Interviewer: What chemical problem does this site pose for a binder?

Designer: The target, an arthropod ADF-H domain-containing protein, presents greasy methionine and valine side chains among lysines, arginines and glutamates. A binder has to cover the nonpolar patches while leaving the charges water or a suitable partner. The structures and binding effects discussed here are all predicted by computer, and none is measured.

Interviewer: The target sequence is: MSSGVTVSTEAKTVYEEVKKDRKYRYIIYHIKDERVIDVESTGPRDATYADFLEELNKFKTECRYCVFDFPANIPVEGSQDTQSMSVNRLILMRWCPEGARVKQKMLYSSSYEALKRALVGIYKYIQACEFEEASQAAIDDAFRKSGGK

The starting design, a 93-residue minibinder, is: SPHLSPAEIDARRNWAENYLRQVQLLEERARQRQQQGQQPGEQTPEARRDAEDLEYLRQQYPNLEKMARQAIPELRALQLEVQRRFREFYASQ

Predicted structure:
């Protein structure tokens, strides 16, 4: 199902600045006026995942899409010491907290495909409805599960 | 559609699973309110919001049915489960 929501030029431009220029560590998107996926905020390149989670904690009852340039430890990629050989991988997270209104949850579900098509180069797609599902441990586990599959 | 990509199929499955989860959540909250002595249709802010959200889901049911009919056979079981839940919930007065 497609909602007809579009992805703004700014949303695509800022994504390329993360992907190609490594200008930001993360992007938080929202759906403006139920019509356009647009940039709400960005995080500086020195932001940690903990900094991102602190920002995400502001959206206890609102959905968001998030991009994070995540320092993944993938030992199968030839690294002997995963703590010394972080490999950056872009993740796209759909944040859909259980306290959000149902109409918003469904709008973010139906609009997600348009965003995925616009953001080429995402390595992992994460859905999180609770903060535990967005935790660093959960993301690390998602990278381990894809390592040999 | 015979030309759905794997990504499009995944998106529709995720939407449908979230749909059922929301139906289940709202029905359970209504049941708990009745067990605590609230009457159907009592106007706490939470009960009003949940009723509005459940009605929105009912209005979206044709979209779920279309997905299950068109391309994603595994969604037919989910669709029928939603249909059964709506029938039973609204029949219980």
């Amino acid at each position: 199902m497609s909602s007809g929501v579009t992805v703004s030029t700014e949303a695509k431009t800022v994504y390329e600045e993360v992907k190609k220029d490594r200008k930001y560590r993360y992007i938080i998107y929202h759906i403006k006026d139920e019509r356009v996926i647009d940039v709400e905020s960005t995080g500086p390149r020195d932001a940690t995942y903990a900094d991102f989670l602190e920002e995400l904690n502001k959206f206890k009852t609102e959905c968001r899409y998030c991009v994070f340039d995540f320092p993944a430890n993938i030992p199968v990629e030839g690294s002997q010491d995963t703590q010394s050989m972080s490999v950056n991988r872009l993740i796209l997270m759909r944040w859909c907290p259980e306290g959000a209104r149902v109409k918003q949850k469904m709008l973010y579900s139906s609009s997600y495909e348009a965003l995925k098509r616009a953001l080429v180069g995402i390595y992992k797609y994460i859905q999180a409805c609770e903060f535990e599902e967005a935790s660093q441990a959960a993301i690390d586990d998602a990278f381990r599960k894809s390592g040999g599959k | 559609s015979p030309h759905l990509s794997p990504a499009e199929i995944d998106a529709r499955r995720n939407w449908a699973e979230n749909y059922l989860r929301q139906v289940q959540l709202l029905e359970e909250r209504a049941r708990q309110r009745q067990q605590q002595g609230q009457q159907p249709g009592e106007q706490t802010p939470e009960a009003r919001r949940d009723a509005e959200d459940l009605e929105y889901l009912r209005q979206q049911y044709p979209n779920l049915e279309k997905m299950a009919r068109q391309a994603i056979p595994e969604l037919r079981a989910l669709q029928l489960e939603v249909q059964r839940r709506f029938r039973e919930f609204y029949a219980s007065q």

Each round mutates the parent, meaning the best binder so far. What does D10Q do?

Designer: Computed binding goes up. D10, in the binder's first helix, has no steady contact with the target, whereas glutamine rests against target E113. Removing a negative charge near that glutamate probably helps, as may the longer reach. Q10 is carried forward.

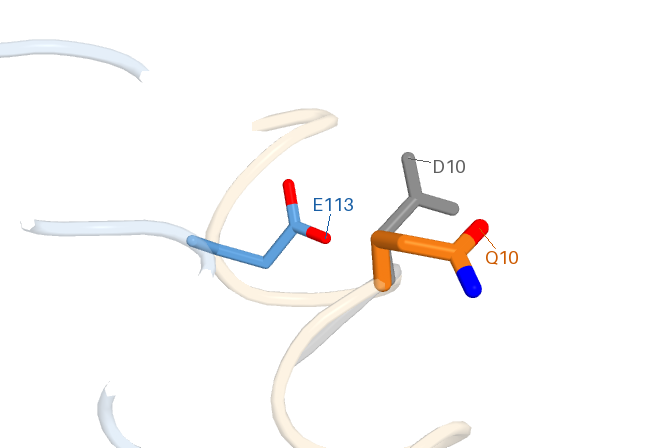
D10Q beside target E113, with the old binder laid onto the new pose, the old side chain gray, the new one orange and the target's residues blue. Dashes in these pictures mark polar contacts in a single prediction; only those that persist from model to model count as bonds in the text.

Interviewer: And W15M, in the same helix?

Designer: It lowers computed binding. The tryptophan lies across target M1, M106 and S110, while methionine reaches only S110. Binder N18 also loses touch with target M106. A thin, flexible chain seems unable to cover what the broad ring does, so W15 stays.

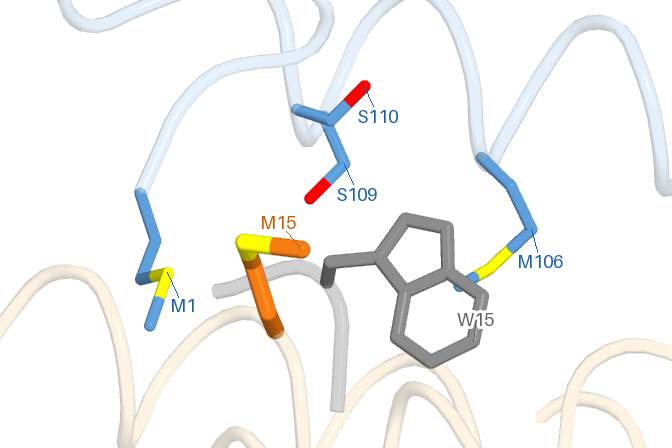
W15M with target M1, M106, S109 and S110.

Interviewer: How does A7S fare?

Designer: Computed binding rises, and S7 joins the parent. The contacts don't explain why: alanine, early in the first helix, sits against target R117, and serine only grazes target E113 and R117. Later models show its hydroxyl hydrogen bonding to that arginine, which is a possible reason.

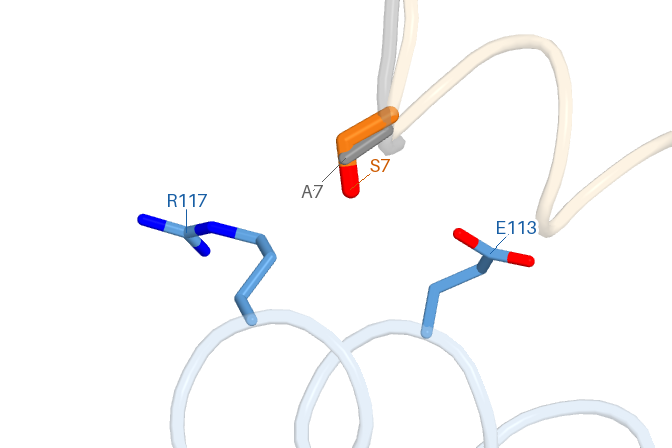
A7S with target E113 and R117.

Interviewer: What about N18Y?

Designer: Computed binding is about the same, so the parent stands. This first-helix asparagine hydrogen bonds to the backbone of target K105 and touches target M106 and S109. Tyrosine leans on those same residues without the hydrogen bond, and binder Q10, N14 and Q22 lose contacts. The added surface may just offset those losses.

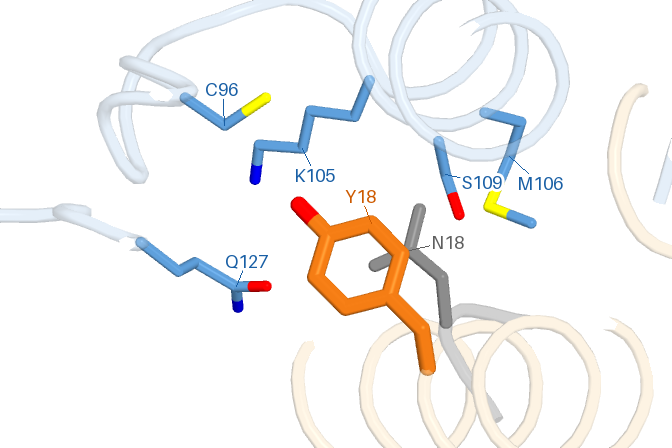
N18Y with target C96, K105, M106, S109 and Q127.

Interviewer: One helical turn back, what happens with N14W?

Designer: Computed binding goes down sharply. N14 hydrogen bonds to target E113 and has a backbone hydrogen bond with target S109. Tryptophan instead spreads over target R94, C96, S109 and Q127, hydrogen bonding to the last. Meanwhile binder Q10 leaves target E113, and binder N18 loses its hold on target K105 and S109. The bulky ring appears to disrupt a polar network that its new contacts cannot replace. N14 is kept.

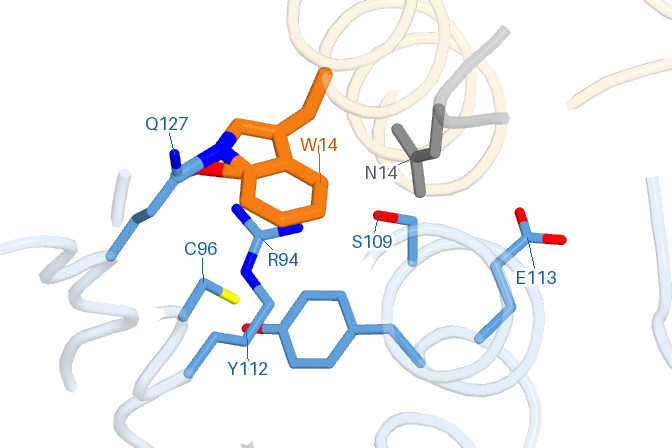
N14W with target R94, C96, S109, Y112, E113 and Q127.

Interviewer: What does N18E give?

Designer: An increase in computed binding, so E18 enters the parent. Glutamate gives up the asparagine's bond to the backbone of target K105, but lies along target K105, M106 and S109, hydrogen bonds to that serine and forms a salt bridge with target R94. It plausibly suits this spot because its carbon stem can pack while its charged tip reaches polar partners.

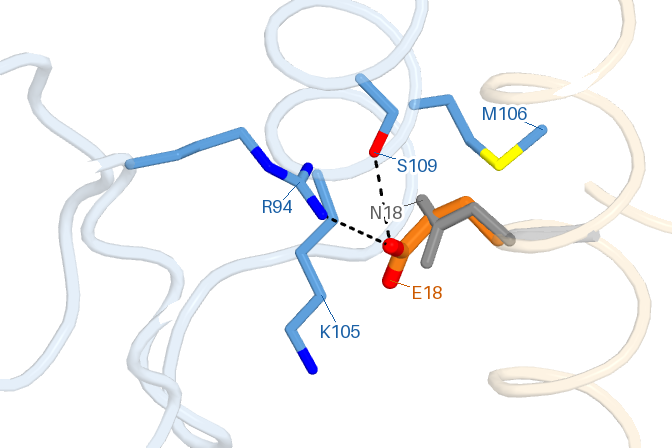
N18E with target R94, K105, M106 and S109.

Interviewer: In the second helix, how about Y56F?

Designer: Computed binding hardly moves. Either ring sits against target V102 and K103, suggesting that the hydroxyl adds little. Elsewhere, binder S7 loses its hydrogen bond to target R117 at no evident cost. The parent keeps Y56.

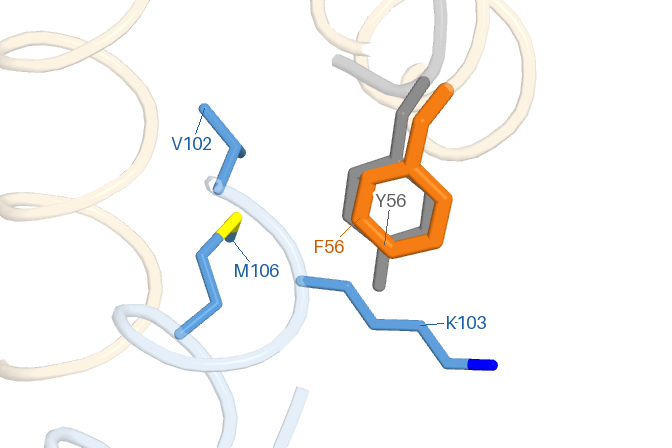
Y56F with target V102, K103 and M106.

Interviewer: What is the result of W15F?

Designer: Computed binding drops, and W15 remains. Phenylalanine preserves the contacts with target M106 and S110 but misses target M1. Being aromatic is apparently not enough here, and the reach of tryptophan's fused rings may be what counts.

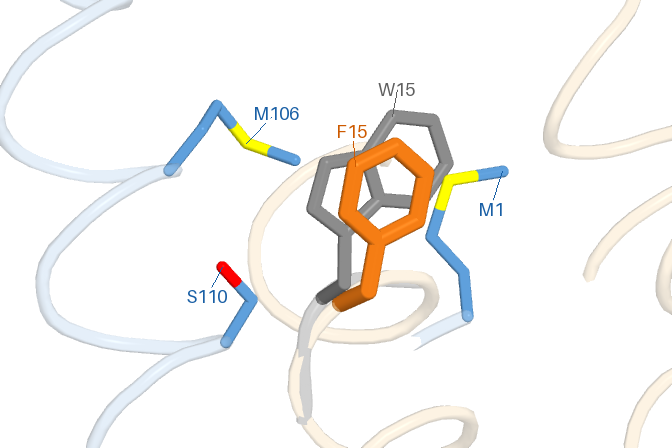
W15F with target M1, M106 and S110.

Interviewer: And R12L?

Designer: It leaves computed binding about level. From the first helix, arginine touches target S2, while leucine meets target M1 instead. That nonpolar pairing brings no net gain, and the salt bridge between binder E18 and target R94 disappears. The mutation is not kept.

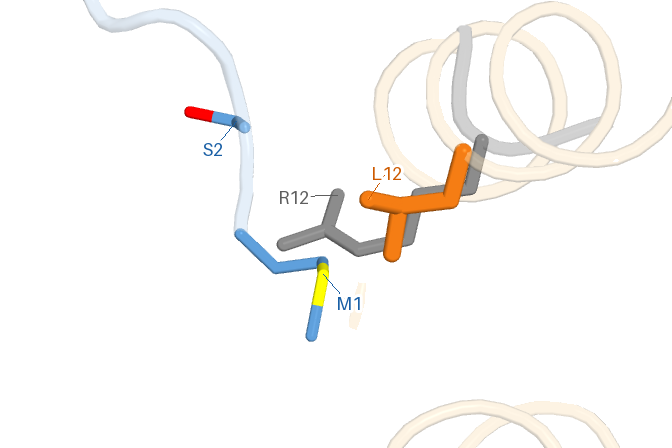
R12L with target M1 and S2.

Interviewer: Farther along that helix, what does R29Y do?

Designer: There is no real change in computed binding, so R29 stays. Arginine only brushes target E98, whereas tyrosine hydrogen bonds to it. Binder R49 also gains hydrogen bonds to the backbone of target G99 and A100, while binder E18 loses its salt bridge. Such new bonds may do little more than replace bonds to water.

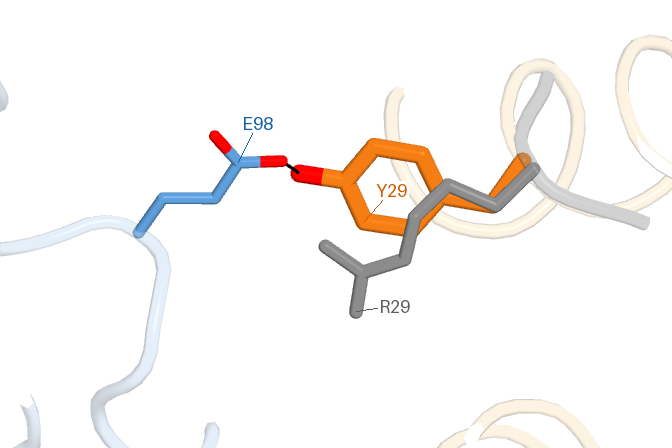
R29Y with target E98.

Interviewer: How does R49W compare with the parent?

Designer: The two are about even in computed binding. R49, in the second helix, rests against target R101, and tryptophan scarcely reaches that residue, so its large ring finds little to cover. Binder E18 again loses its salt bridge. The parent is unchanged.

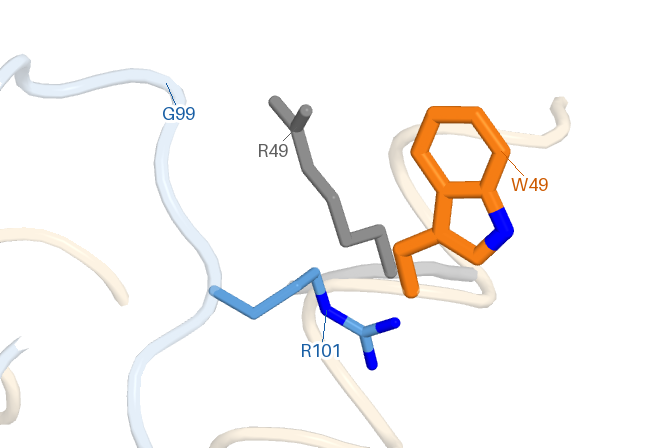
R49W with target G99 and R101.

Interviewer: And R49K, at the same position?

Designer: Computed binding holds steady, and R49 is retained. Lysine keeps the positive charge but makes only glancing contact with target R101, and binder E18's bridge is absent here too. Since such different side chains perform alike, this position probably contributes little.

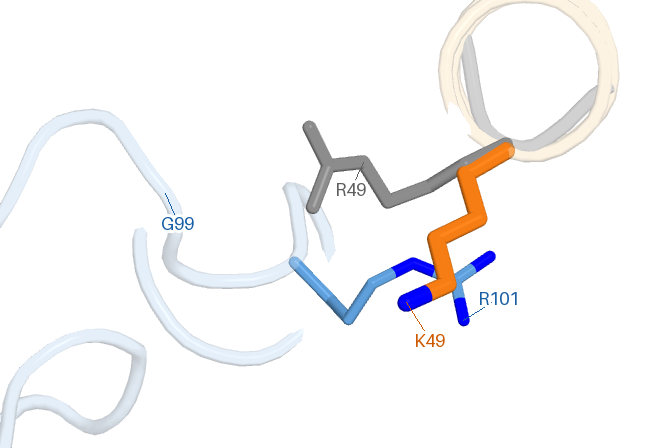
R49K with target G99 and R101.

Interviewer: What happens with D53L?

Designer: Computed binding falls a long way. This second-helix aspartate forms a salt bridge with target R101, hydrogen bonds to the backbone of target V102 and nestles against that valine. Leucine keeps only the nonpolar contact. Binder Q22 also lets go of target K105, and binder E18 of target R94. The likely cost is leaving a charge and a backbone amide beside a group that can pair with neither. D53 stays.

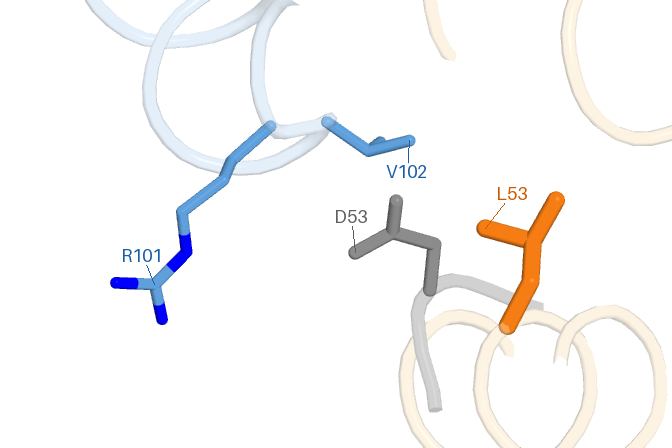
D53L with target R101 and V102.

Interviewer: Back in the first helix, what about W15L?

Designer: That takes computed binding down. Leucine touches target M106 and S110 but not M1, and binder N14 slips off target S109. Methionine, phenylalanine and leucine all miss target M1, which supports the idea that tryptophan's span matters. The parent keeps it.

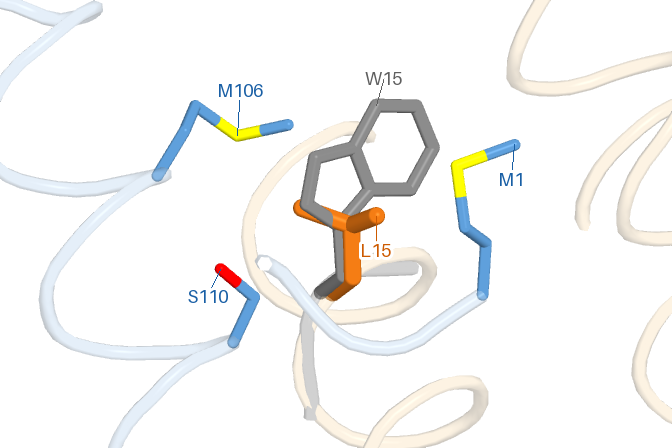
W15L with target M1, M106 and S110.

Interviewer: How does the round with D53Q turn out?

Designer: Computed binding goes down, though less than with leucine, and D53 is retained. Glutamine preserves the packing and backbone hydrogen bond with target V102, but not the salt bridge to target R101. Binder E52 loses its bridge to that arginine too, as does binder E18 to target R94. The comparison suggests that both the hydrogen bond and the charge contribute.

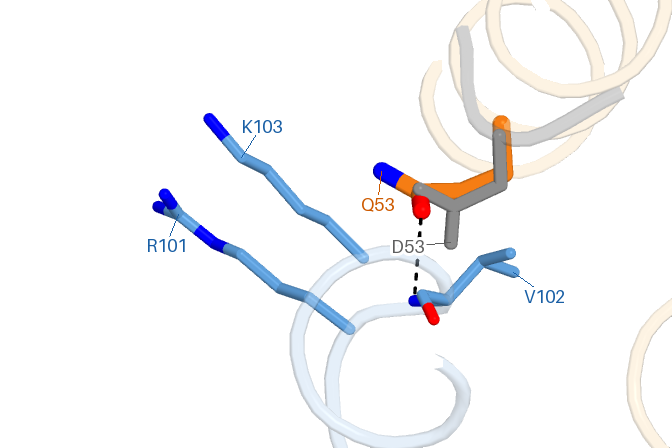
D53Q with target R101, V102 and K103.

Interviewer: What does N63V do?

Designer: Computed binding is essentially unchanged, and the mutation is set aside. The asparagine, in the second helix, lies against target M1, which valine just skims, and binder E18's bridge is lost. A greasier side chain presumably offers little unless it reaches its partner.

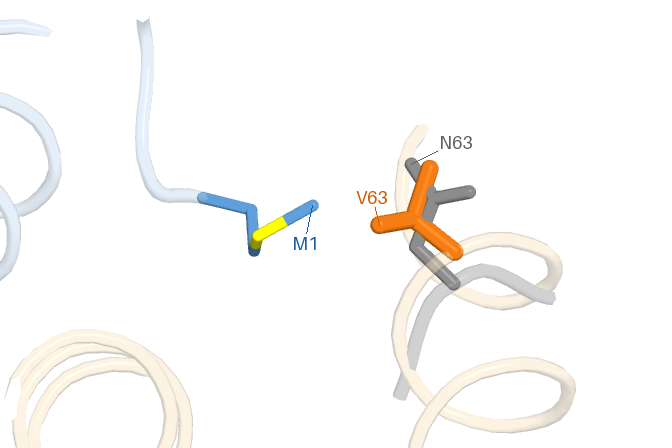
N63V with target M1.

Interviewer: Which design ranks highest overall?

Designer: The one combining A7S, D10Q and N18E, whose computed binding is far above that of the start and whose interface is confidently predicted. Its sequence is: SPHLSPSEIQARRNWAEEYLRQVQLLEERARQRQQQGQQPGEQTPEARRDAEDLEYLRQQYPNLEKMARQAIPELRALQLEVQRRFREFYASQ

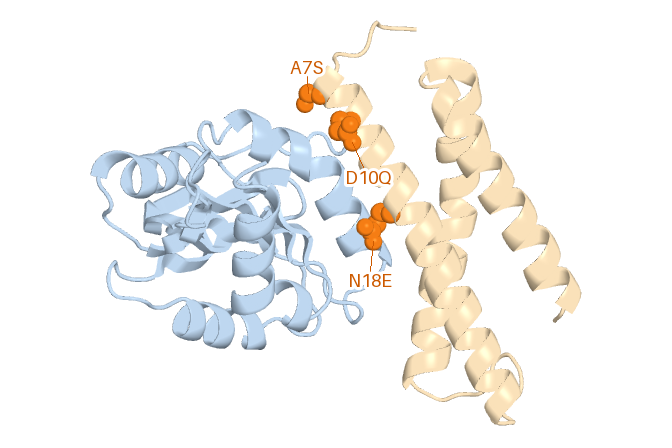
The whole final complex, with the target pale blue, the binder pale orange and the side chains changed by A7S, D10Q and N18E as orange spheres.

Interviewer: So what does this target want from a binder?

Designer: The predictions favor a broad ring at binder position 15, with tryptophan spanning target M1, M106 and S110, and an aspartate at 53 to meet target R101 and the backbone of target V102. Along the first helix they favor polar side chains: serine at 7, neutral glutamine at 10 and asparagine at 14 near target E113, and glutamate at 18. That glutamate's bridge to target R94 vanishes in several variants with unchanged computed binding, so it may not be the source of the gain.

Binder Y19, Y56, L57 and M67 provide further nonpolar cover in the models, though only Y56 is varied, and phenylalanine serves about as well there. Binder positions 12, 29, 49 and 63 tolerate the mutations tried. The predictions argue against shrinking the ring at 15, putting tryptophan's bulk at 14, or removing the charge at 53, especially in favor of a nonpolar side chain.